Side-chain changes in a minibinder against an anti-sigma factor antagonist

Target, an anti-sigma factor antagonist from Nocardiopsaceae: MPDLTIVSTLHDTGRVLALNGEIDMATEHRFQDAVTEALTTQPYGRVVLDCSDLRFIDSSGLRVLIRAHKTAREQQAVLAIAAPIHRVLQTLRVTSLDTRIPVFTTVTEALSAPQMR

Starting minibinder, 67 residues: HKLTDKEMLEKFKKDFKEAINSSEKLKIVIWTLTSYAWNNDVKDEGIFILSNQLLKQYFYVVALEAQ

Structure prediction before any mutation:
């Protein structure tokens, strides 16, 4: 069974959502709920998506990402992507989402970056 | 004159057919379709289903071209 597990961890400079598994039509609601909650509890702050264990994301997950990015901008917060594996990174690049949402090689870099709005 | 989401879907389906065997052309169609979807807050599930088909075909063709 494809599955998605999300662990939320609060850090000094932001909240990290560690994504494990796959984001597709079957799991996108879990992804959406987690991101929405993180943004609600981190107004004016930083939410980092740790994608190091995310094996796959499809357009339904990308739709959640772009909506979450717009919500973050409305709240003067930042949504950032960290440590995507090659397949996930290429998906972000071919859809140009990497030009809209900051992408970092590591979670530490994402947590340390200056906020861009 | 602005096209409807259904008219845009049919246009992207035609573009997909013309691009089916070229990773370069597929990338252009994907970029164009997703930019349309992001910029217009598209809710039509057909657009998102097609984008998944395009992404799958893109990675398949990229793998073939790497052989």
């Amino acid at each position: 069974m494809p599955d998605l597990t999300i662990v939320s961890t609060l850090h000094d400079t932001g909240r990290v959502l560690a994504l494990n598994g796959e984001i597709d039509m079957a799991t996108e609601h879990r992804f959406q709920d987690a991101v929405t909650e993180a943004l609600t509890t981190q107004p004016y702050g930083r939410v980092v998506l740790d994608c190091s264990d995310l094996r796959f994301i499809d357009s339904s997950g990308l739709r959640v990402l772009i909506r979450a990015h717009k919500t973050a901008r409305e709240q003067q917060a930042v949504l950032a992507i960290a440590a995507p594996i090659h397949r996930v990174l290429q998906t972000l690049r071919v859809t140009s989402l990497d030009t809209r949402i900051p992408v970092f090689t590591t979670v530490t870099e994402a947590l340390s970056a200056p906020q861009m709005r | 004159h602005k096209l409807t989401d259904k008219e845009m879907l049919e246009k992207f389906k035609k573009d997909f057919k013309e691009a089916i065997n070229s990773s370069e052309k597929l990338k252009i169609v994907i970029w164009t379709l997703t930019s349309y979807a992001w910029n217009n807050d598209v809710k039509d599930e057909g657009i998102f289903i097609l984008s998944n088909q395009l992404l799958k075909q893109y990675f398949y063709v990229v793998a073939l071209e790497a052989q």

The site is mostly helical and spans two stretches of the target. One includes D58, S59, L62, R63, I66 and K70. The other runs from R87 and Q90 through V94, T95 and the loop residue S96 to I101. The binder meets them with its second and third helices.

All structures and outcomes here are computed predictions, with no binding measured. Each round is compared with the parent, the best design so far, and its changes carry forward only if it becomes the new parent.

1. Problem: Binder T34, in helix 2, rests on target T95 and hydrogen-bonds to its backbone, while binder N39 grazes target R100. True or false: T to S at position 34 with N to Y at position 39 strengthens predicted binding. Solution: False; predicted binding gets far weaker. The variant has no reliable pose, so contacts cannot explain the loss, and neither change can be singled out.

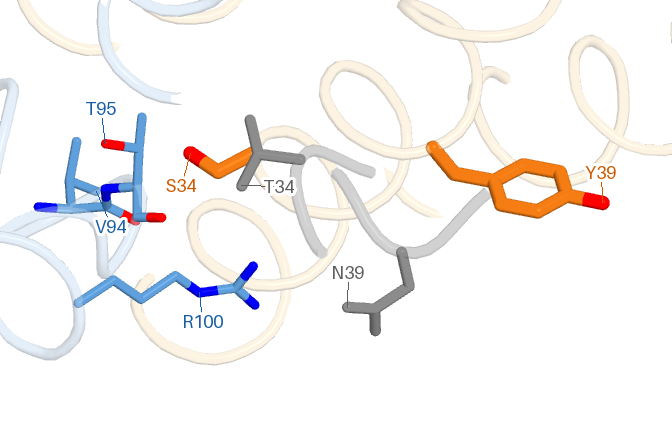
T to S at 34 and N to Y at 39, laid onto the parent's pose, with old side chains gray, new ones orange and target V94, T95 and R100 blue. The close-ups each come from a single predicted structure, whose polar contacts are dashed; a bond that most other predictions lack is treated as absent in the text.

2. Problem: Binder F59, in helix 3, lies against target R87 and Q90. Explain how F to I at position 59 affects binding. Solution: It sharply erodes predicted binding. I59 makes no lasting contact, and binder L55 leaves target T91, although binder T34 gains target L97. The shorter, branched side chain probably cannot span the surface that the ring covers.

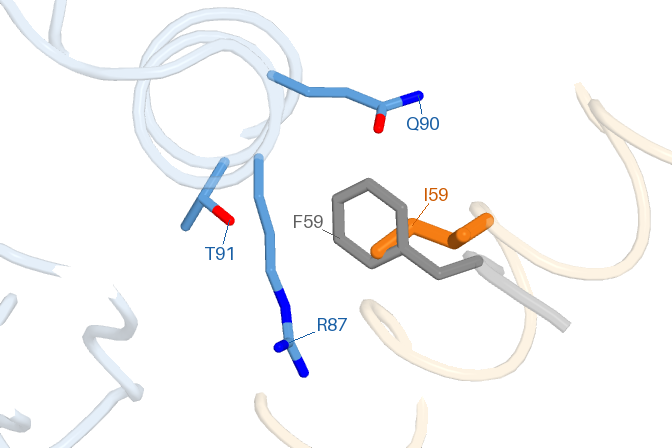
F to I at 59, with target R87, Q90 and T91.

3. Problem: Binder F48, in helix 3, leans on target R63 and hydrogen-bonds through its backbone to target S59; binder F59 meets target R87 and Q90. How should F to Y at position 48 with F to P at position 59 rank against the parent? Solution: Far below it in predicted binding. No dependable pose emerges. Proline removes the ring and tends to disrupt helices, making it a plausible cause, though it is not tested alone.

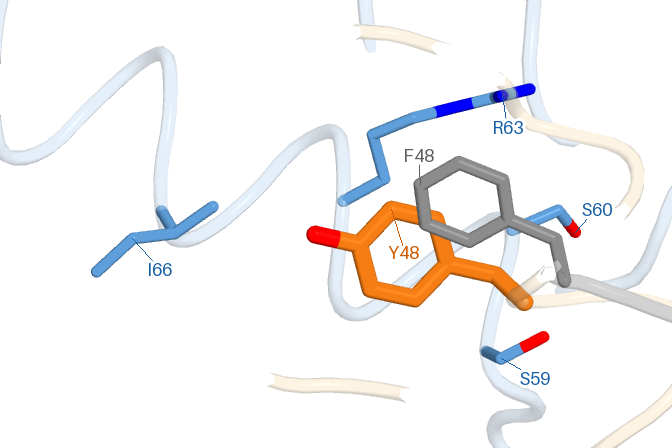
F to Y at 48, laid onto the parent's pose, with target S59, S60, R63 and I66.

4. Problem: In helix 2, binder K27 touches target V94, and binder T34 bonds to the backbone of target T95. Will the target be bound less tightly after K to R at position 27 and T to G at position 34? Solution: No, about equally tightly in the prediction. R27 still touches V94, while G34 only brushes target T95 and S96. Binder W31 and F48 lose their hydrogen bonds, and binder W38 leaves target L97. The threonine's bond appears dispensable, unless the arginine compensates.

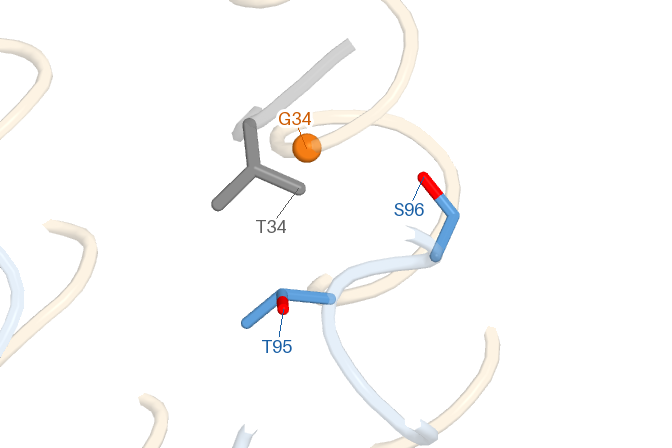
T to G at 34, with target T95 and S96.

5. Problem: Binder I30, in helix 2, sits against target V94 and T95. True or false: I to V at position 30 strengthens predicted binding. Solution: False; predicted binding gets weaker. V30 keeps both partners, but binder F48 loses its backbone bond to target S59. With one carbon fewer, valine probably fills this patch less snugly.

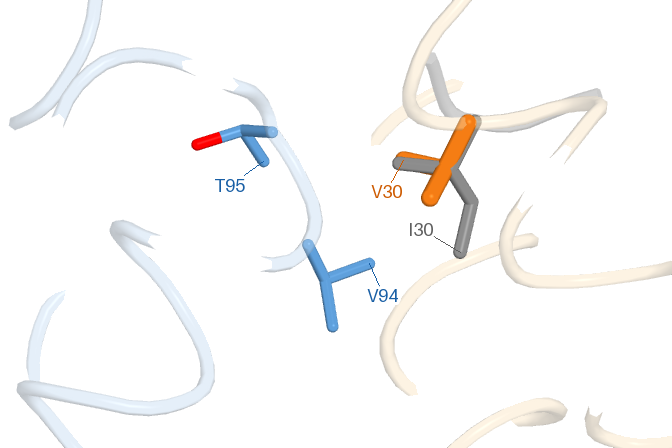
I to V at 30, with target V94 and T95.

6. Problem: Binder D41 lies in a loop, without stable target contact. How does D to S at position 41 affect binding? Solution: It erodes predicted binding. S41 gains a hydrogen bond to target K70, so the contacts do not explain the decline. Aspartate may support the loop's shape or offer a useful negative charge near that lysine.

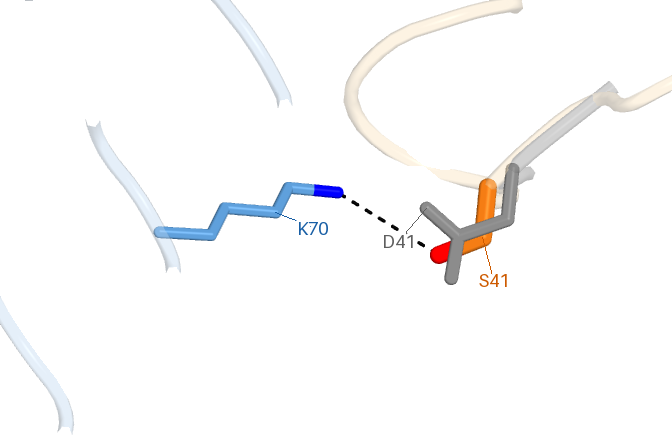
D to S at 41, with target K70.

7. Problem: In helix 3, binder E45 forms a salt bridge with target R63, and binder F59 covers target R87 and Q90. How should E to N at position 45 with F to L at position 59 rank against the parent? Solution: Far below it in predicted binding. The binder cannot be placed with confidence. Losing a charge and a ring together may loosen both ends of this helix's contact surface.

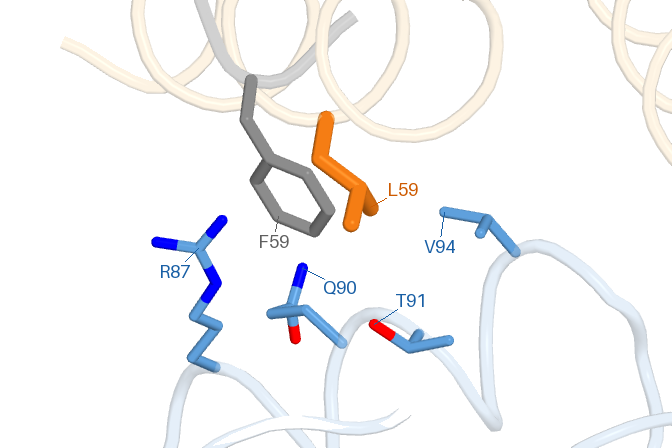
F to L at 59, with target R87, Q90, T91 and V94.

8. Problem: Binder W31, in helix 2, touches and hydrogen-bonds to target S96. Will the target be bound less tightly after W to R at position 31? Solution: No, far more tightly in the prediction, and this variant becomes the parent. R31 keeps the S96 contacts, lies along target T95 and hydrogen-bonds to the backbone of target R93 and V94. Arginine's long reach and multiple donors probably suit the carbonyls exposed where this target helix ends. Among other shifts, binder W38 gains target I101, while binder F59 leaves target R87.

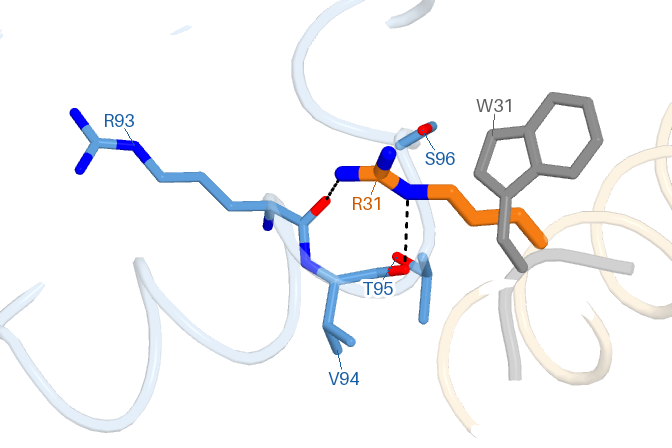
W to R at 31, with target R93, V94, T95 and S96.

9. Problem: Binder I30 contacts target V94 and T95, and binder F48 rests on target R63. True or false: I to S at position 30 with F to E at position 48 strengthens predicted binding. Solution: False; predicted binding gets far weaker. S30 hardly reaches its partners. E48 contacts target S59 and S60 and forms a salt bridge with R63, but binder E45 loses its own. One bridge merely replaces another while two hydrophobic side chains disappear, which likely explains the combined cost.

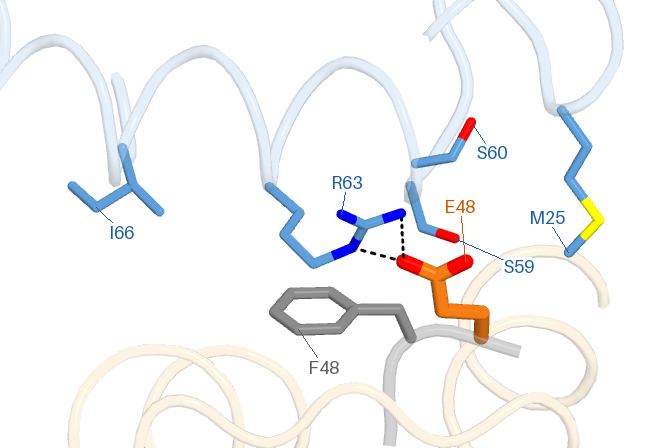
F to E at 48, with target S59, S60, R63 and I66.

10. Problem: Binder N52, in helix 3, nestles against target D58 and S59, with a backbone bond to S59. Explain briefly how N to G at position 52 affects binding. Solution: It leaves predicted binding about as is. G52 keeps only the backbone bond. Binder E45 and S51 lose their links to target R63 and S59, while binder F48 bonds to S59 and binder L55 reaches target T95. These shifts may offset each other, and the asparagine side chain seems to add little.

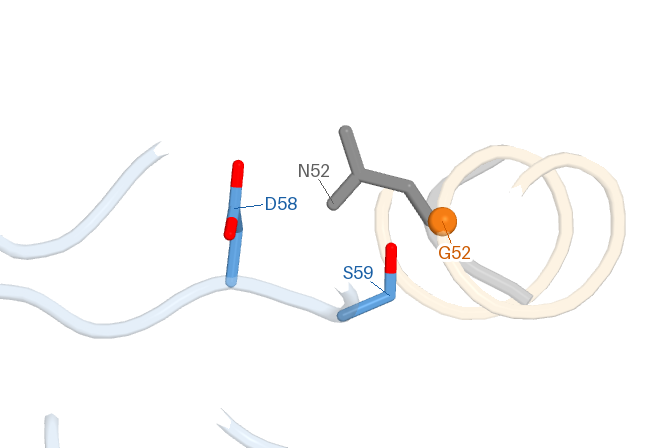
N to G at 52, with target D58 and S59.

11. Problem: In this parent, binder F59 rests on target Q90. How should F to L at position 59, alone, be ranked? Solution: Below the parent in predicted binding. L59 holds no steady contact with the target. As with isoleucine, hydrophobic character seems insufficient without the ring's reach and flat face.

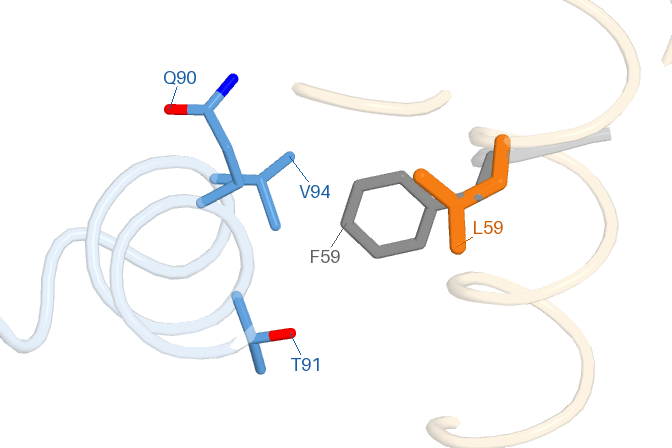
F to L at 59, with target Q90, T91 and V94.

12. Problem: Binder F12, in helix 1, has no lasting target contact, while binder T34 touches target T95 and L97. Will the target be bound less tightly after F to T at position 12 and T to F at position 34? Solution: No, more tightly in the prediction, and both changes enter the new parent. T12 stays off the interface, while F34 spans target T95 and L62. Binder F59 regains target R87, though some hydrogen bonds go, including that from binder S35 to target R100. The new ring plausibly fills hydrophobic space between the site's two stretches, but neither change is tested alone.

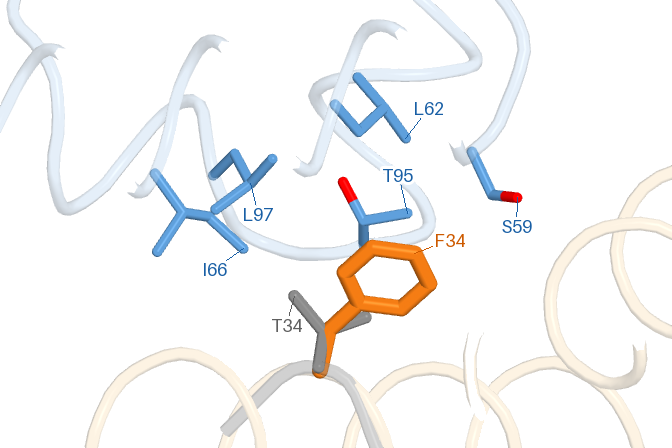
T to F at 34, with target L62, I66, T95 and L97.

13. Problem: Binder F34 meets target L62 and T95, and binder F59 lies across target R87, Q90 and T91. True or false: F to T at position 34 with F to E at position 59 strengthens predicted binding. Solution: False; predicted binding gets far weaker. T34 touches target T95 and L97 but misses L62, and E59 makes only a salt bridge with R87. That charge pair apparently cannot repay the packing of two rings.

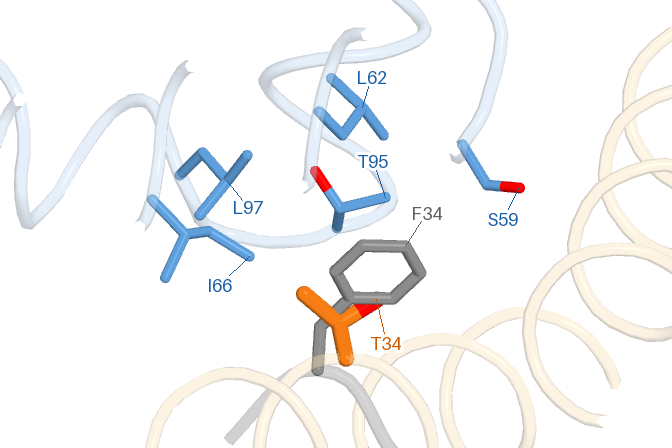
F to T at 34, with target L62, I66, T95 and L97.

14. Problem: Binder S35, in helix 2, only skims target R100. What does S to A at position 35 do to binding? Solution: Predicted binding is essentially unchanged. A35 skims R100 too, suggesting that the hydroxyl contributes little in this parent.

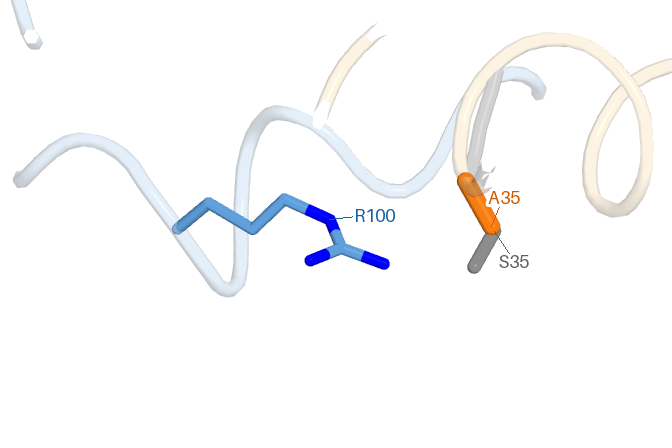
S to A at 35, with target R100.

15. Problem: Binder I49, in helix 3, makes no persistent target contact. How should I to V at position 49 rank against the parent? Solution: About level with it in predicted binding. V49 also stays clear, and binder F59 slips off target R87. Unlike the same change at position 30, this one probably removes nothing that the target touches.

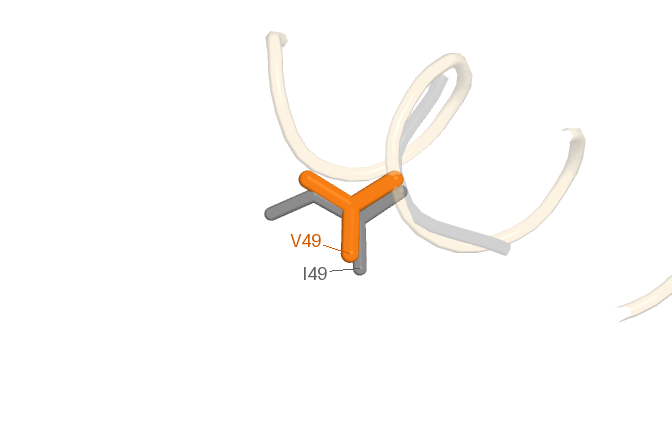
I to V at 49, with no target residue close enough to draw.

16. Problem: Binder F48 contacts target S59 and R63, and binder N52 hydrogen-bonds to target D58 and S59. Will the target be bound less tightly after F to Y at position 48 and N to D at position 52? Solution: No, about equally tightly in the prediction, so the parent stays. Y48 preserves the contacts of F48. D52 keeps the bonds to S59 but puts a like charge near D58, while binder S51 gains a bond to S59. That gain may balance the repulsion.

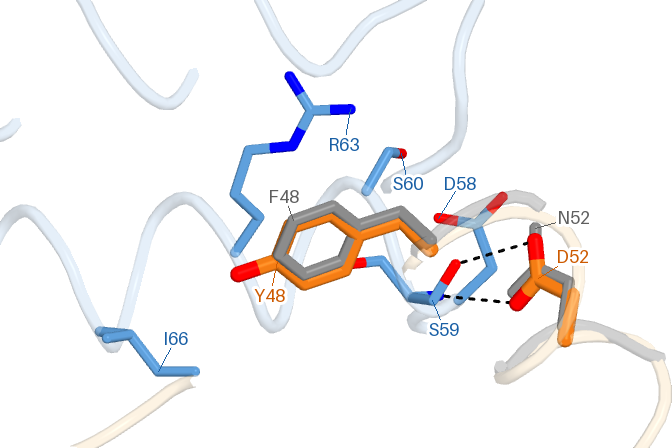
N to D at 52 and F to Y at 48, with target D58, S59, S60, R63 and I66.

The best design overall comes from round 12: HKLTDKEMLEKTKKDFKEAINSSEKLKIVIRTLFSYAWNNDVKDEGIFILSNQLLKQYFYVVALEAQ

It carries F to T at position 12, W to R at position 31 and T to F at position 34. Its predicted binding ranks far above the start, and its interface is modelled with confidence.

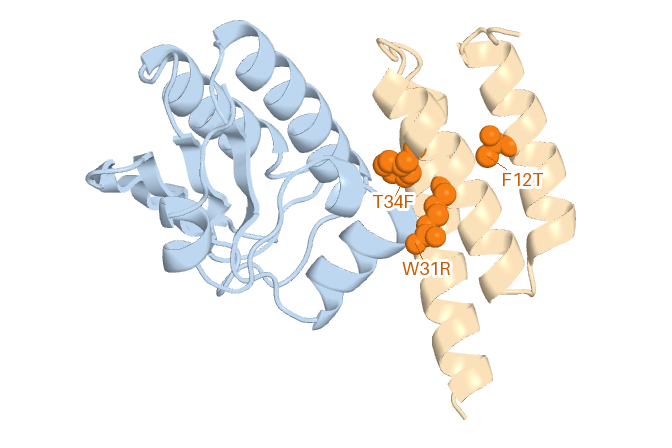
The whole final complex, with the target pale blue, the binder pale orange and side chains that differ from the start as orange spheres.

On binder helix 2, the predictions favor arginine at position 31, bonding to target S96 and the backbone of target R93 and V94. This is the clearest gain from a single change. They also favor isoleucine at 30 against target V94 and T95, and phenylalanine at 34 reaching target L62, though that ring is seen only alongside threonine at 12. Binder W38, never varied, covers target I66, H69, L97, R100 and I101.

On helix 3, they favor phenylalanine at 59 against target R87, Q90 and T91, and probably an aromatic ring at 48 over target R63. Binder positions 35, 49 and 52 tolerate the changes tried. The predictions argue against shrinking position 30, replacing the ring at 59, swapping the loop aspartate at 41 for serine, and giving up hydrophobic packing for a salt bridge.